# Shaping a two-helix interface against UPF0235 protein X474_01765

A lysine on one strand of the bacterial UPF0235 protein X474_01765 meets both helices of a 69-residue minibinder, touching a tryptophan from one and an aspartate and a serine from the other. Every structure and binding effect described here is computed, and none is measured.

Target sequence: MLELKPSADGVSFAVKVTPRASKDSLNGVVEGVLKIRLNAPPVDGAANKALVRFLAKTLNTSKSRVKIISGEKSRQKRIKVSGITPEEVKKGLGV

Starting binder sequence: SEDQQLEALYYYLYYRWEYLDRAIQRLEAQGVGSPQQRRRLRRLTRAYLRVDDELSEASQERQRRRRQQ

Backbone model:
Amino acid sequence: MLELKPSADGVSFAVKVTPRASKDSLNGVVEGVLKIRLNAPPVDGAANKALVRFLAKTLNTSKSRVKIISGEKSRQKRIKVSGITPEEVKKGLGV
Amino acid sequence: SEDQQLEALYYYLYYRWEYLDRAIQRLEAQGVGSPQQRRRLRRLTRAYLRVDDELSEASQERQRRRRQQ
């Protein structure tokens, strides 16, 4: 089960990113962490942009509301999405 | 039991997944310039992606059984 941390202005959760995949996709949850595959090179800037874009599209929200709040140089990151409820996150991610 | 077998499989896959992820990151940190290093990266990546899928399947089954208890 994905561990969601609600706050006054949004929700945060942990992701594990795998770059160089054939397509952008969700690949389930392990130990409370959402696994994401990205069709992006392993250069942190490119993968980070692809991650934000993918999550914004998947959650039907703007890119400006999706932030990487820790782990920018790591494959495991914490994401915060503003203006969204935990239930909306669960529905949008299918978790 | 089948539940014990699933738990054993899950943790085997989880630790192998972590090992492969770390091995890939170490190789990338060294620089992947030689043909030998590129071949090793491809082998590790294929193994990682296979384990990543199997771990997701085991995790889903594990959660399904917990919801039914």

That lysine is target Lys35. Around it, the target's strands present Lys16, Thr18, Asn27, Val29, Val30 and Arg37, while its loops supply Arg20, Glu31 and Arg75. Each round applies script-chosen changes to the running best binder, initially the starting design, and compares the variant with it.

## Round 1: S56L/S59F

With S56L/S59F, computed binding goes down sharply. Both serines lie on helix 2, where Ser56 hydrogen-bonds to target Lys35 and the backbone of Asn27, and Ser59 to the backbone of target Val29. The variant has no reliable docking position. Leucine and phenylalanine lack hydroxyls and may crowd this close approach, though their effects cannot be separated.

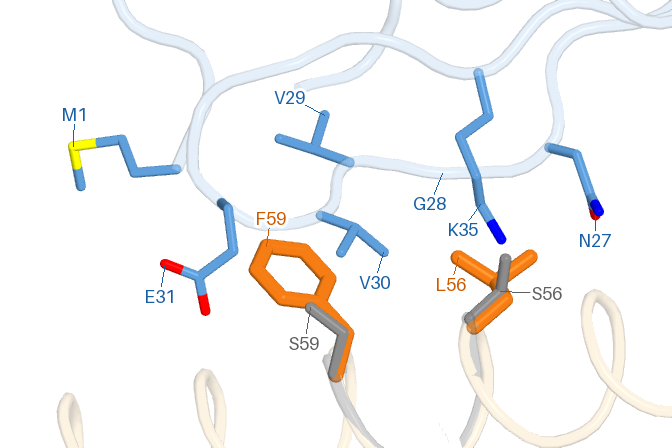
S56L/S59F overlaid on the earlier pose near target Asn27, Val29 and Lys35, with old side chains gray, new ones orange and target residues blue. These views use one predicted model apiece and draw its polar contacts as dashes; the text follows the consensus of the predictions, so the two can differ.

## Round 2: S56V

S56V comes out far behind in the prediction, and its placement on the target is uncertain. Valine is only modestly larger than serine, but its side chain cannot hydrogen-bond to target Asn27 or Lys35. Its branched shape also suits a helix poorly, so both chemistry and fit may suffer.

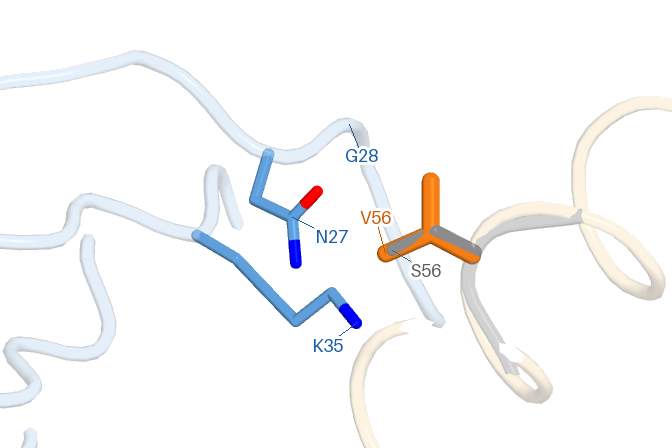
S56V overlaid on the earlier pose beside target Asn27, Gly28 and Lys35.

## Round 3: S59P

The single change S59P is predicted to be very damaging. No convincing complex emerges. Proline removes the hydroxyl that reaches the backbone of target Val29, and it lacks the amide hydrogen needed to continue helix 2. The result could therefore reflect a distorted helix as much as a missing bond.

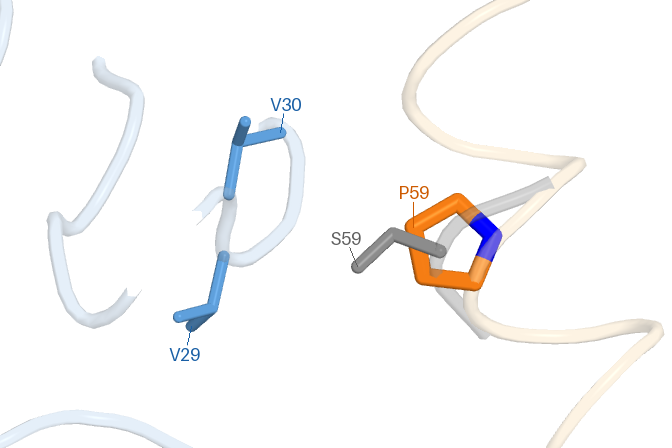
S59P beside target Val29 and Val30.

## Round 4: Y10F/Y14I/L55S

Y10F/Y14I/L55S is far inferior by the score. In the running best, Tyr10 of helix 1 hydrogen-bonds to and rests on target Glu31, Tyr14 covers target Val30 and Glu31, and Leu55 of helix 2 also touches Val30. Removing a hydroxyl and shrinking two side chains plausibly weakens this whole patch, but the variant docks too uncertainly to show how.

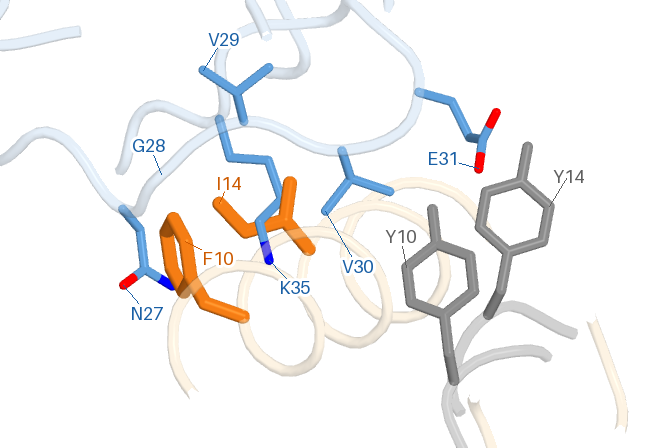
Y10F and Y14I overlaid on the earlier pose near target Val30 and Glu31.

## Round 5: Y10M/L41F/D52H

Computed binding falls steeply with Y10M/L41F/D52H, leaving no dependable pose. Binder Asp52, on helix 2, forms salt bridges with target Lys35 and Arg37 and a hydrogen bond with Asn27. Histidine gives up that negative charge, a likely cost. However, Met10 also lacks the hydroxyl for target Glu31, and Phe41 enlarges a helix 2 residue that only grazes target Arg20.

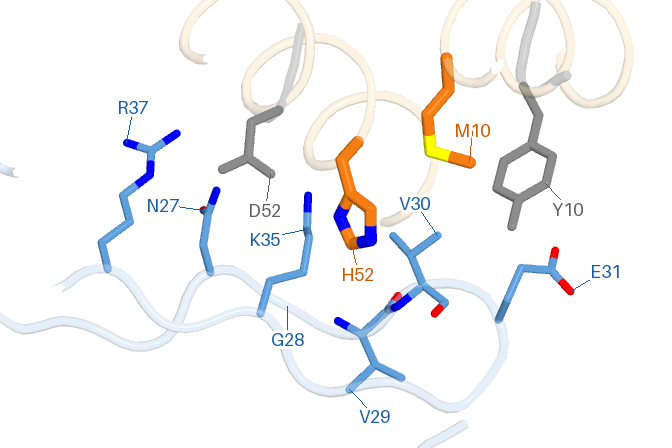
D52H and Y10M overlaid on the earlier pose near target Asn27, Glu31, Lys35 and Arg37.

## Round 6: Y11R/T45Y/A47E

Y11R/T45Y/A47E comes out ahead in the prediction and becomes the running best. None of the three original residues holds a lasting contact with the target, nor do Arg11 on helix 1 and Glu47 on helix 2. Tyr45, however, reaches from helix 2 to lie against target Thr18 and Arg20 and hydrogen-bond to the backbone of Pro19. Its long, hydroxyl-tipped ring offers the most visible explanation, although the other two changes may contribute.

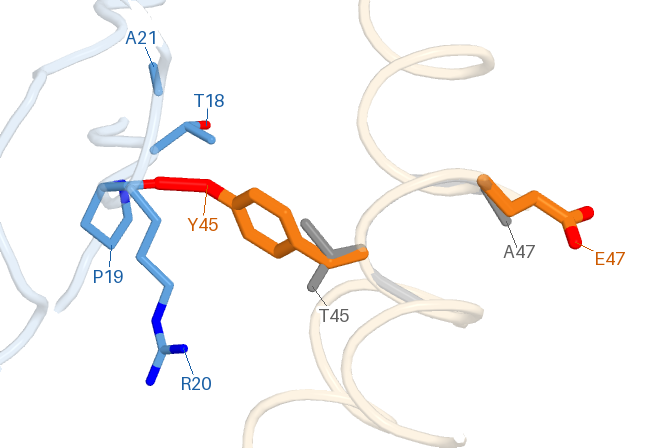
T45Y and A47E near target Thr18, Pro19, Arg20 and Ala21.

## Round 7: Y14E/Y45E/S56H

The combination Y14E/Y45E/S56H is predicted to be severely damaging, and the binder finds no settled position. Glutamates replace the rings lying on target Val30 and Glu31 at one end and Thr18 and Arg20 at the other. Glu14 may also repel target Glu31, while His56 puts a bulky ring where a small hydroxyl meets target Asn27 and Lys35.

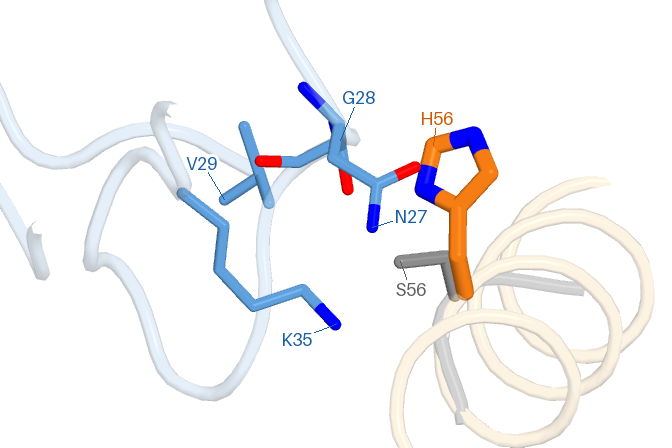
S56H overlaid on the earlier pose beside target Asn27, Val29 and Lys35.

## Round 8: Y10R/L41W/D53R

Y10R/L41W/D53R falls far behind in the prediction. Binder Asp53 on helix 2 pairs with target Arg37, so arginine here probably turns attraction into repulsion. Arg10 could in principle pair with target Glu31, and Trp41 adds bulk near target Arg20, but without a trustworthy pose neither can be assessed.

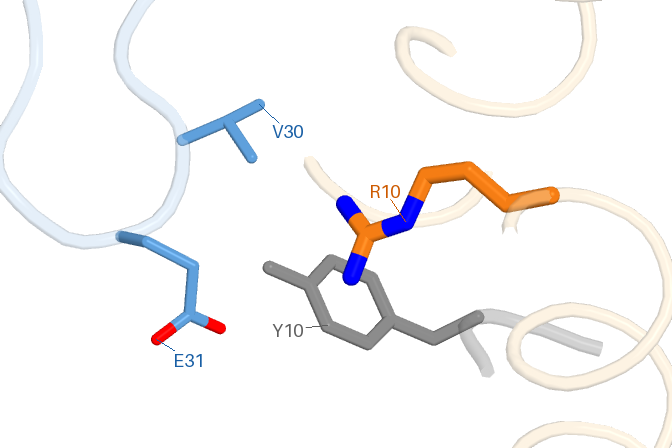
Y10R overlaid on the earlier pose near target Val30 and Glu31.

## Round 9: S56V

Applied to the current running best, S56V again sends computed binding far down. This time the complex can be inspected: Val56 leans on target Asn27 and Lys35 but makes neither of serine's hydrogen bonds. Binder Trp17 also leaves target Lys35, and the backbones of binder Leu49 and Asp52 lose their bonds to target Arg37 and Lys35, respectively. One small change appears to unseat its neighbors.

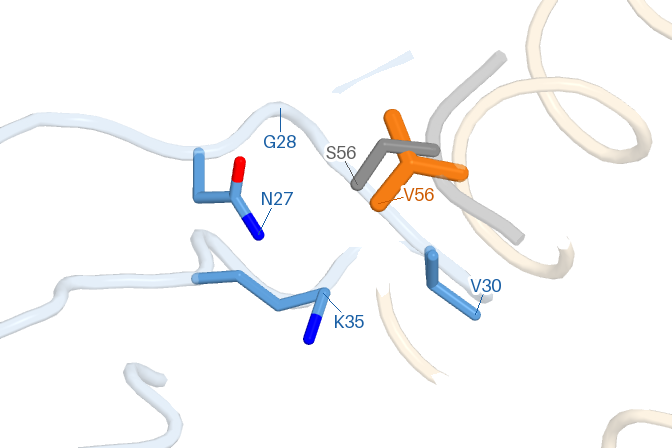
S56V beside target Asn27, Gly28 and Lys35.

## Round 10: E28D/L49F

E28D/L49F is superior by the score, and both changes are carried forward. On helix 1, the shorter Asp28 keeps the salt bridges to target Arg20 and Arg75. On helix 2, Phe49 retains the backbone hydrogen bond to target Arg37 and spreads its ring over target Thr18, Ala21 and Arg37. Binder Tyr45 meanwhile gives up its contacts with target Thr18 and Pro19. The broader nonpolar contact at position 49 may outweigh that loss, though neither change is tested alone.

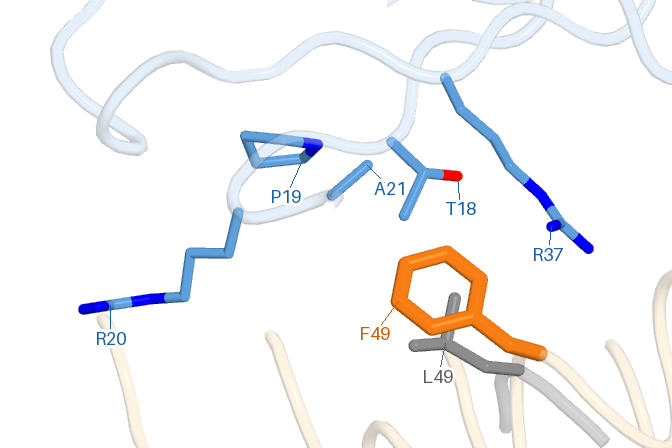
L49F among target Thr18, Ala21 and Arg37.

## Round 11: F49M/D52T/S56K

With F49M/D52T/S56K, computed binding drops heavily and no credible complex forms. All three changes lie along one face of helix 2. Met49 removes the ring over target Thr18, Ala21 and Arg37, Thr52 removes the charge that pairs with target Lys35 and Arg37, and Lys56 brings a like charge toward Lys35. Any of these could contribute.

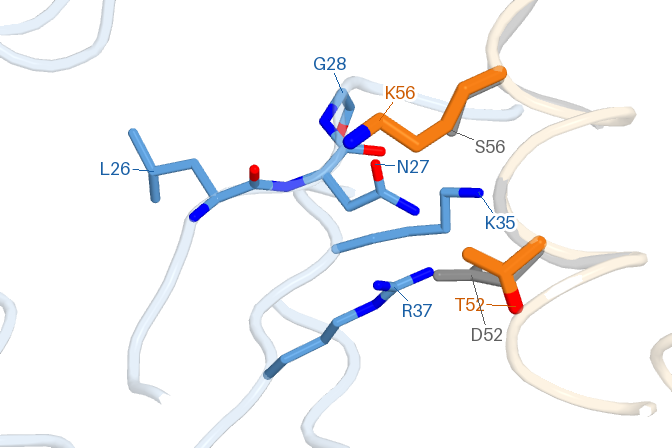
D52T and S56K overlaid on the earlier pose near target Asn27, Lys35 and Arg37.

## Round 12: S56V

In the design carrying Asp28 and Phe49, S56V is inferior by the score, though less drastically than before. Val56 touches target Lys35 without hydrogen-bonding. Binder Tyr14 loses its contact with target Glu31, Trp17 its contact with Lys35, and Phe49 its backbone bond to Arg37. The improved surroundings may cushion the change, but the prediction favors serine in all three backgrounds.

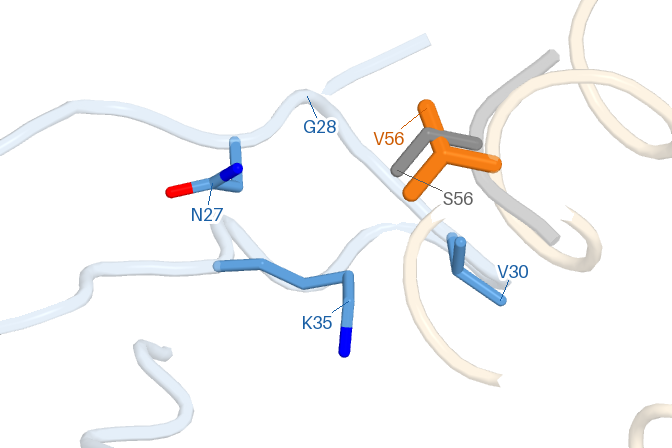
S56V near target Asn27, Val30 and Lys35.

## Round 13: E18R

E18R is predicted to be advantageous and joins the running best. Neither glutamate nor arginine at this helix 1 position touches the target consistently, and a salt bridge that the previous design makes between binder Asp21 and target Arg75 disappears. The contacts do not explain the gain. An effect on charge pairing within the binder is one possibility.

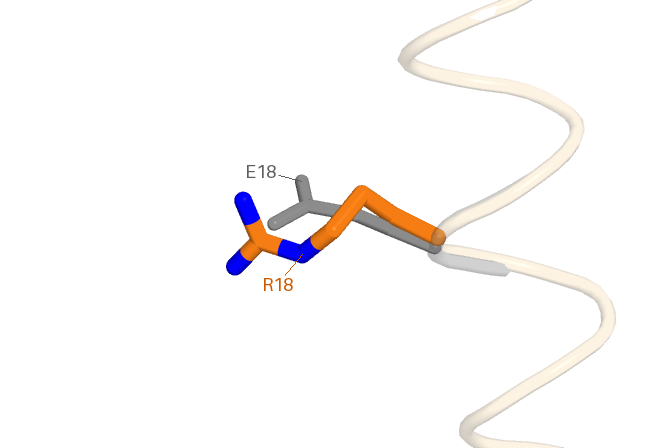
E18R on the binder, with no target residue close enough to be drawn.

## Round 14: F49Y

F49Y comes out behind in the prediction. Tyr49 keeps phenylalanine's contacts with target Thr18, Ala21 and Arg37 and adds a hydrogen bond to the backbone of Pro19. Elsewhere, binder Tyr10 settles against target Glu31, and binder Asp21 and Tyr45 both bond to target Arg75. These gains leave the decline unexplained. Burying a hydroxyl may cost more than its new bond repays.

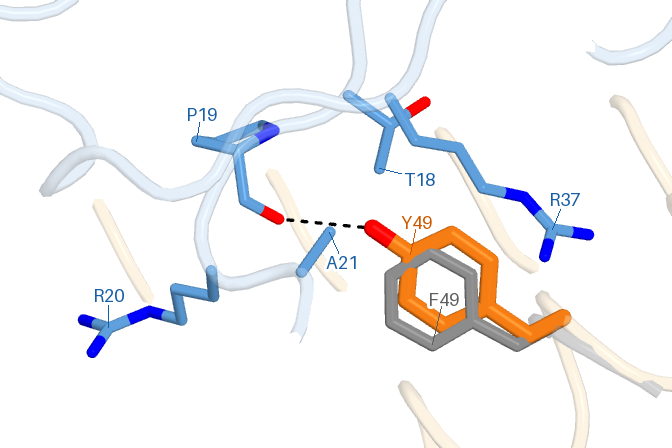
F49Y beside target Thr18, Pro19, Ala21 and Arg37.

## Round 15: Q25L/F49M/D53E

Q25L/F49M/D53E is markedly inferior by the score. Leu25 on helix 1 loses glutamine's contact with target Arg75. Met49 keeps target Thr18 and the backbone bond to Arg37 but no longer covers Ala21 or Arg37. Glu53 merely brushes target Arg37, whereas aspartate bonds to both it and Asn27, suggesting that length matters as well as charge. Binder Asp28 also lets go of target Arg20, Pro42 and Arg75, and new bonds from binder Asp21, Tyr45 and Ser56 evidently do not compensate.

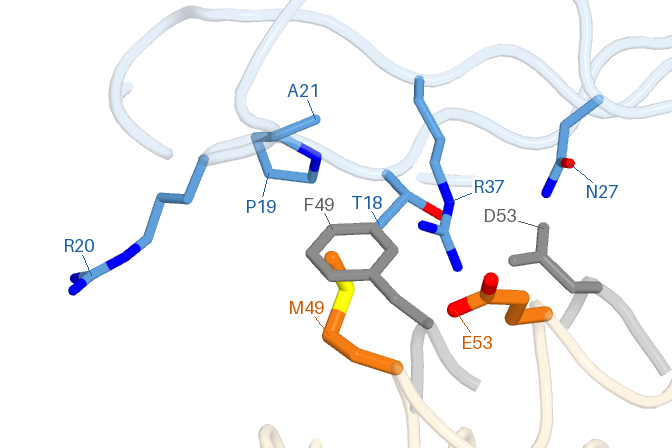
F49M and D53E near target Thr18, Ala21, Asn27 and Arg37.

## Round 16: I24N

Computed binding goes down steeply with I24N, and the docking becomes uncertain. Ile24 on helix 1 makes only glancing contact with target Arg75, too little to explain the result. Asparagine is polar and a poor helix former, so it may disturb the binder's own structure.

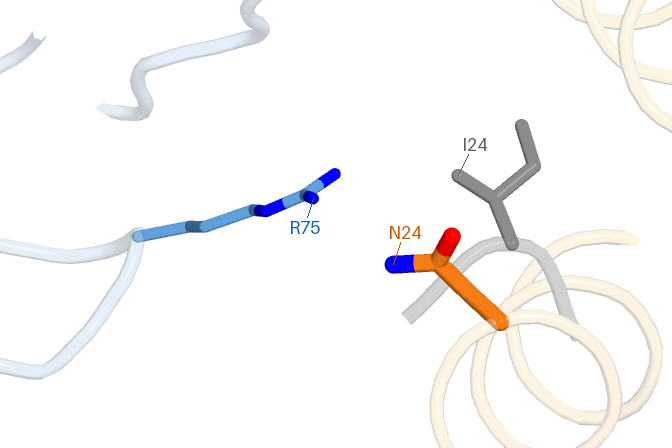
I24N overlaid on the earlier pose near target Arg75.

## Round 17: F49H/L55Q/Q63M

F49H/L55Q/Q63M is predicted to be highly damaging, with no well-defined complex. Two nonpolar contacts on helix 2 become polar: His49 replaces the ring over target Thr18, Ala21 and Arg37, and Gln55 replaces the leucine against target Val30. These seem likelier causes than Met63, since Gln63, further along the helix, scarcely reaches target Met1.

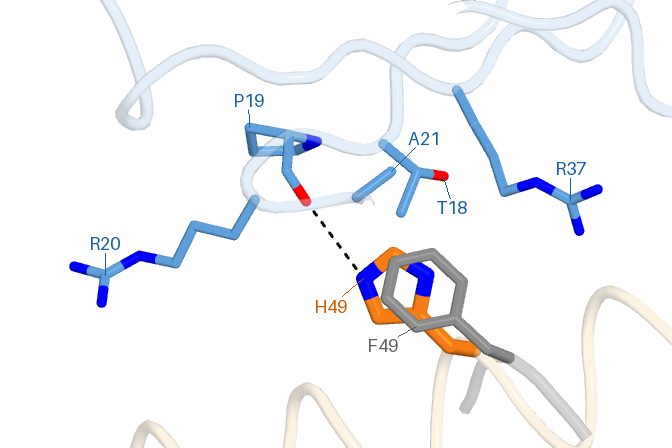
F49H near target Thr18, Ala21 and Arg37.

## Round 18: Y45H/F49I/D52N

The variant Y45H/F49I/D52N trails far behind in the prediction and lacks a reliable pose. His45 offers target Arg20 a smaller ring, and Ile49 trades a flat aromatic face for a branched chain. Asn52 preserves aspartate's shape but cannot form salt bridges with target Lys35 and Arg37. The loss cannot be assigned to one change.

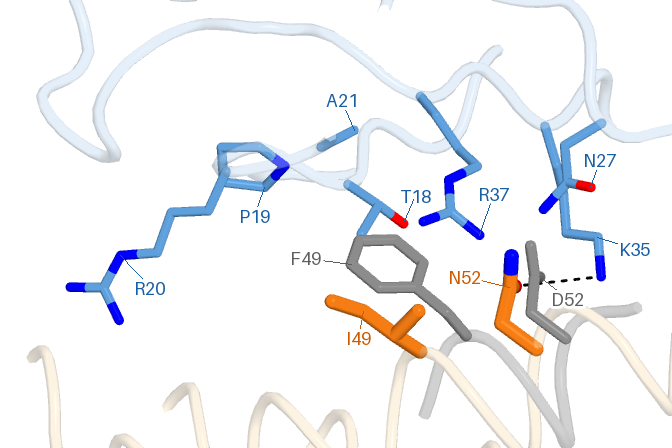
D52N and F49I near target Thr18, Asn27, Lys35 and Arg37.

## Round 19: Y10R/D21Q/D52E

Y10R/D21Q/D52E lowers computed binding greatly, and its position on the target is unresolved. Arg10 replaces the tyrosine bonded to target Glu31, and Gln21 removes the helix 1 charge that pairs with target Lys16. Glu52 stays negative, but its extra methylene may misplace the carboxylate among target Asn27, Lys35 and Arg37.

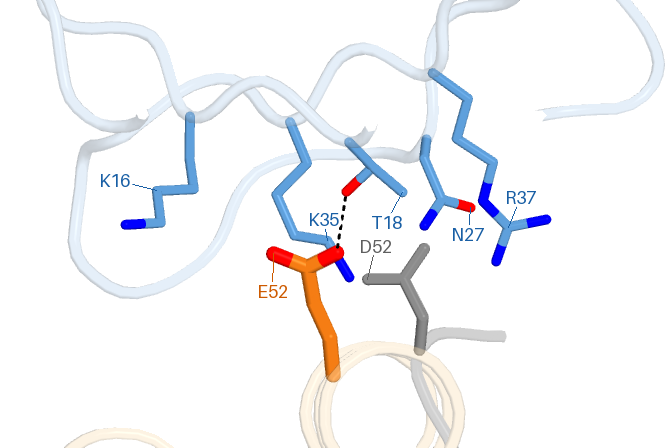
D52E near target Asn27, Lys35 and Arg37.

## The final design and what the target favors

The best design overall is the one from round 13, carrying Y11R/E18R/E28D/T45Y/A47E/L49F. It comes out far ahead of the start in the prediction, with a confidently modelled interface.

Final binder sequence: SEDQQLEALYRYLYYRWRYLDRAIQRLDAQGVGSPQQRRRLRRLYREYFRVDDELSEASQERQRRRRQQ

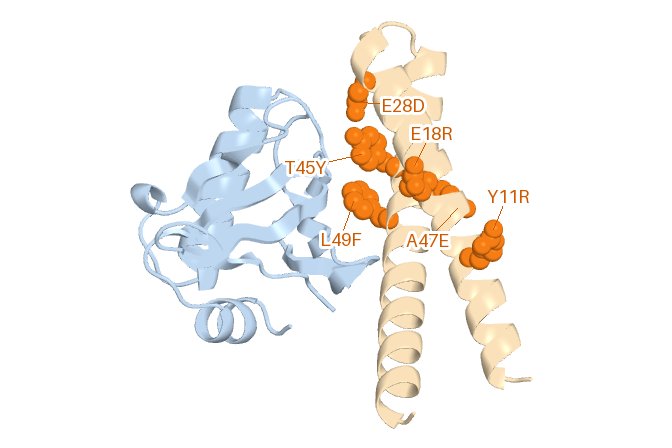
The final complex, with the target pale blue, the binder pale orange and side chains that differ from the start as orange spheres.

The predictions favor acidic side chains facing this largely basic site: Asp52 for target Lys35 and Arg37, Asp53 for Arg37, Asp21 for Lys16, and Asp28 for Arg20 and Arg75. They also favor small hydroxyls where helix 2 approaches the target backbone, with Ser56 at Asn27 and Ser59 at Val29. The evidence is firmest for Ser56, since the acids are only changed in combinations.

Around these polar contacts, the favored design lays rings and nonpolar side chains. Phe49 covers target Thr18, Ala21 and Arg37, Tyr45 meets Arg20, and Tyr10, Tyr14 and Leu55 enclose Val30 and Glu31. Binder Trp17, against target Lys16 and Lys35, and Tyr48, against Thr18, also carry the interface but are never varied.

The predictions argue against valine at binder position 56, proline at 59, tyrosine in place of Phe49 and asparagine in place of Ile24. More tentatively, they discourage neutralizing, reversing or lengthening Asp52 and Asp53. They also favor Arg18 over glutamate although it has no lasting target contact, so positions outside the interface deserve attention too.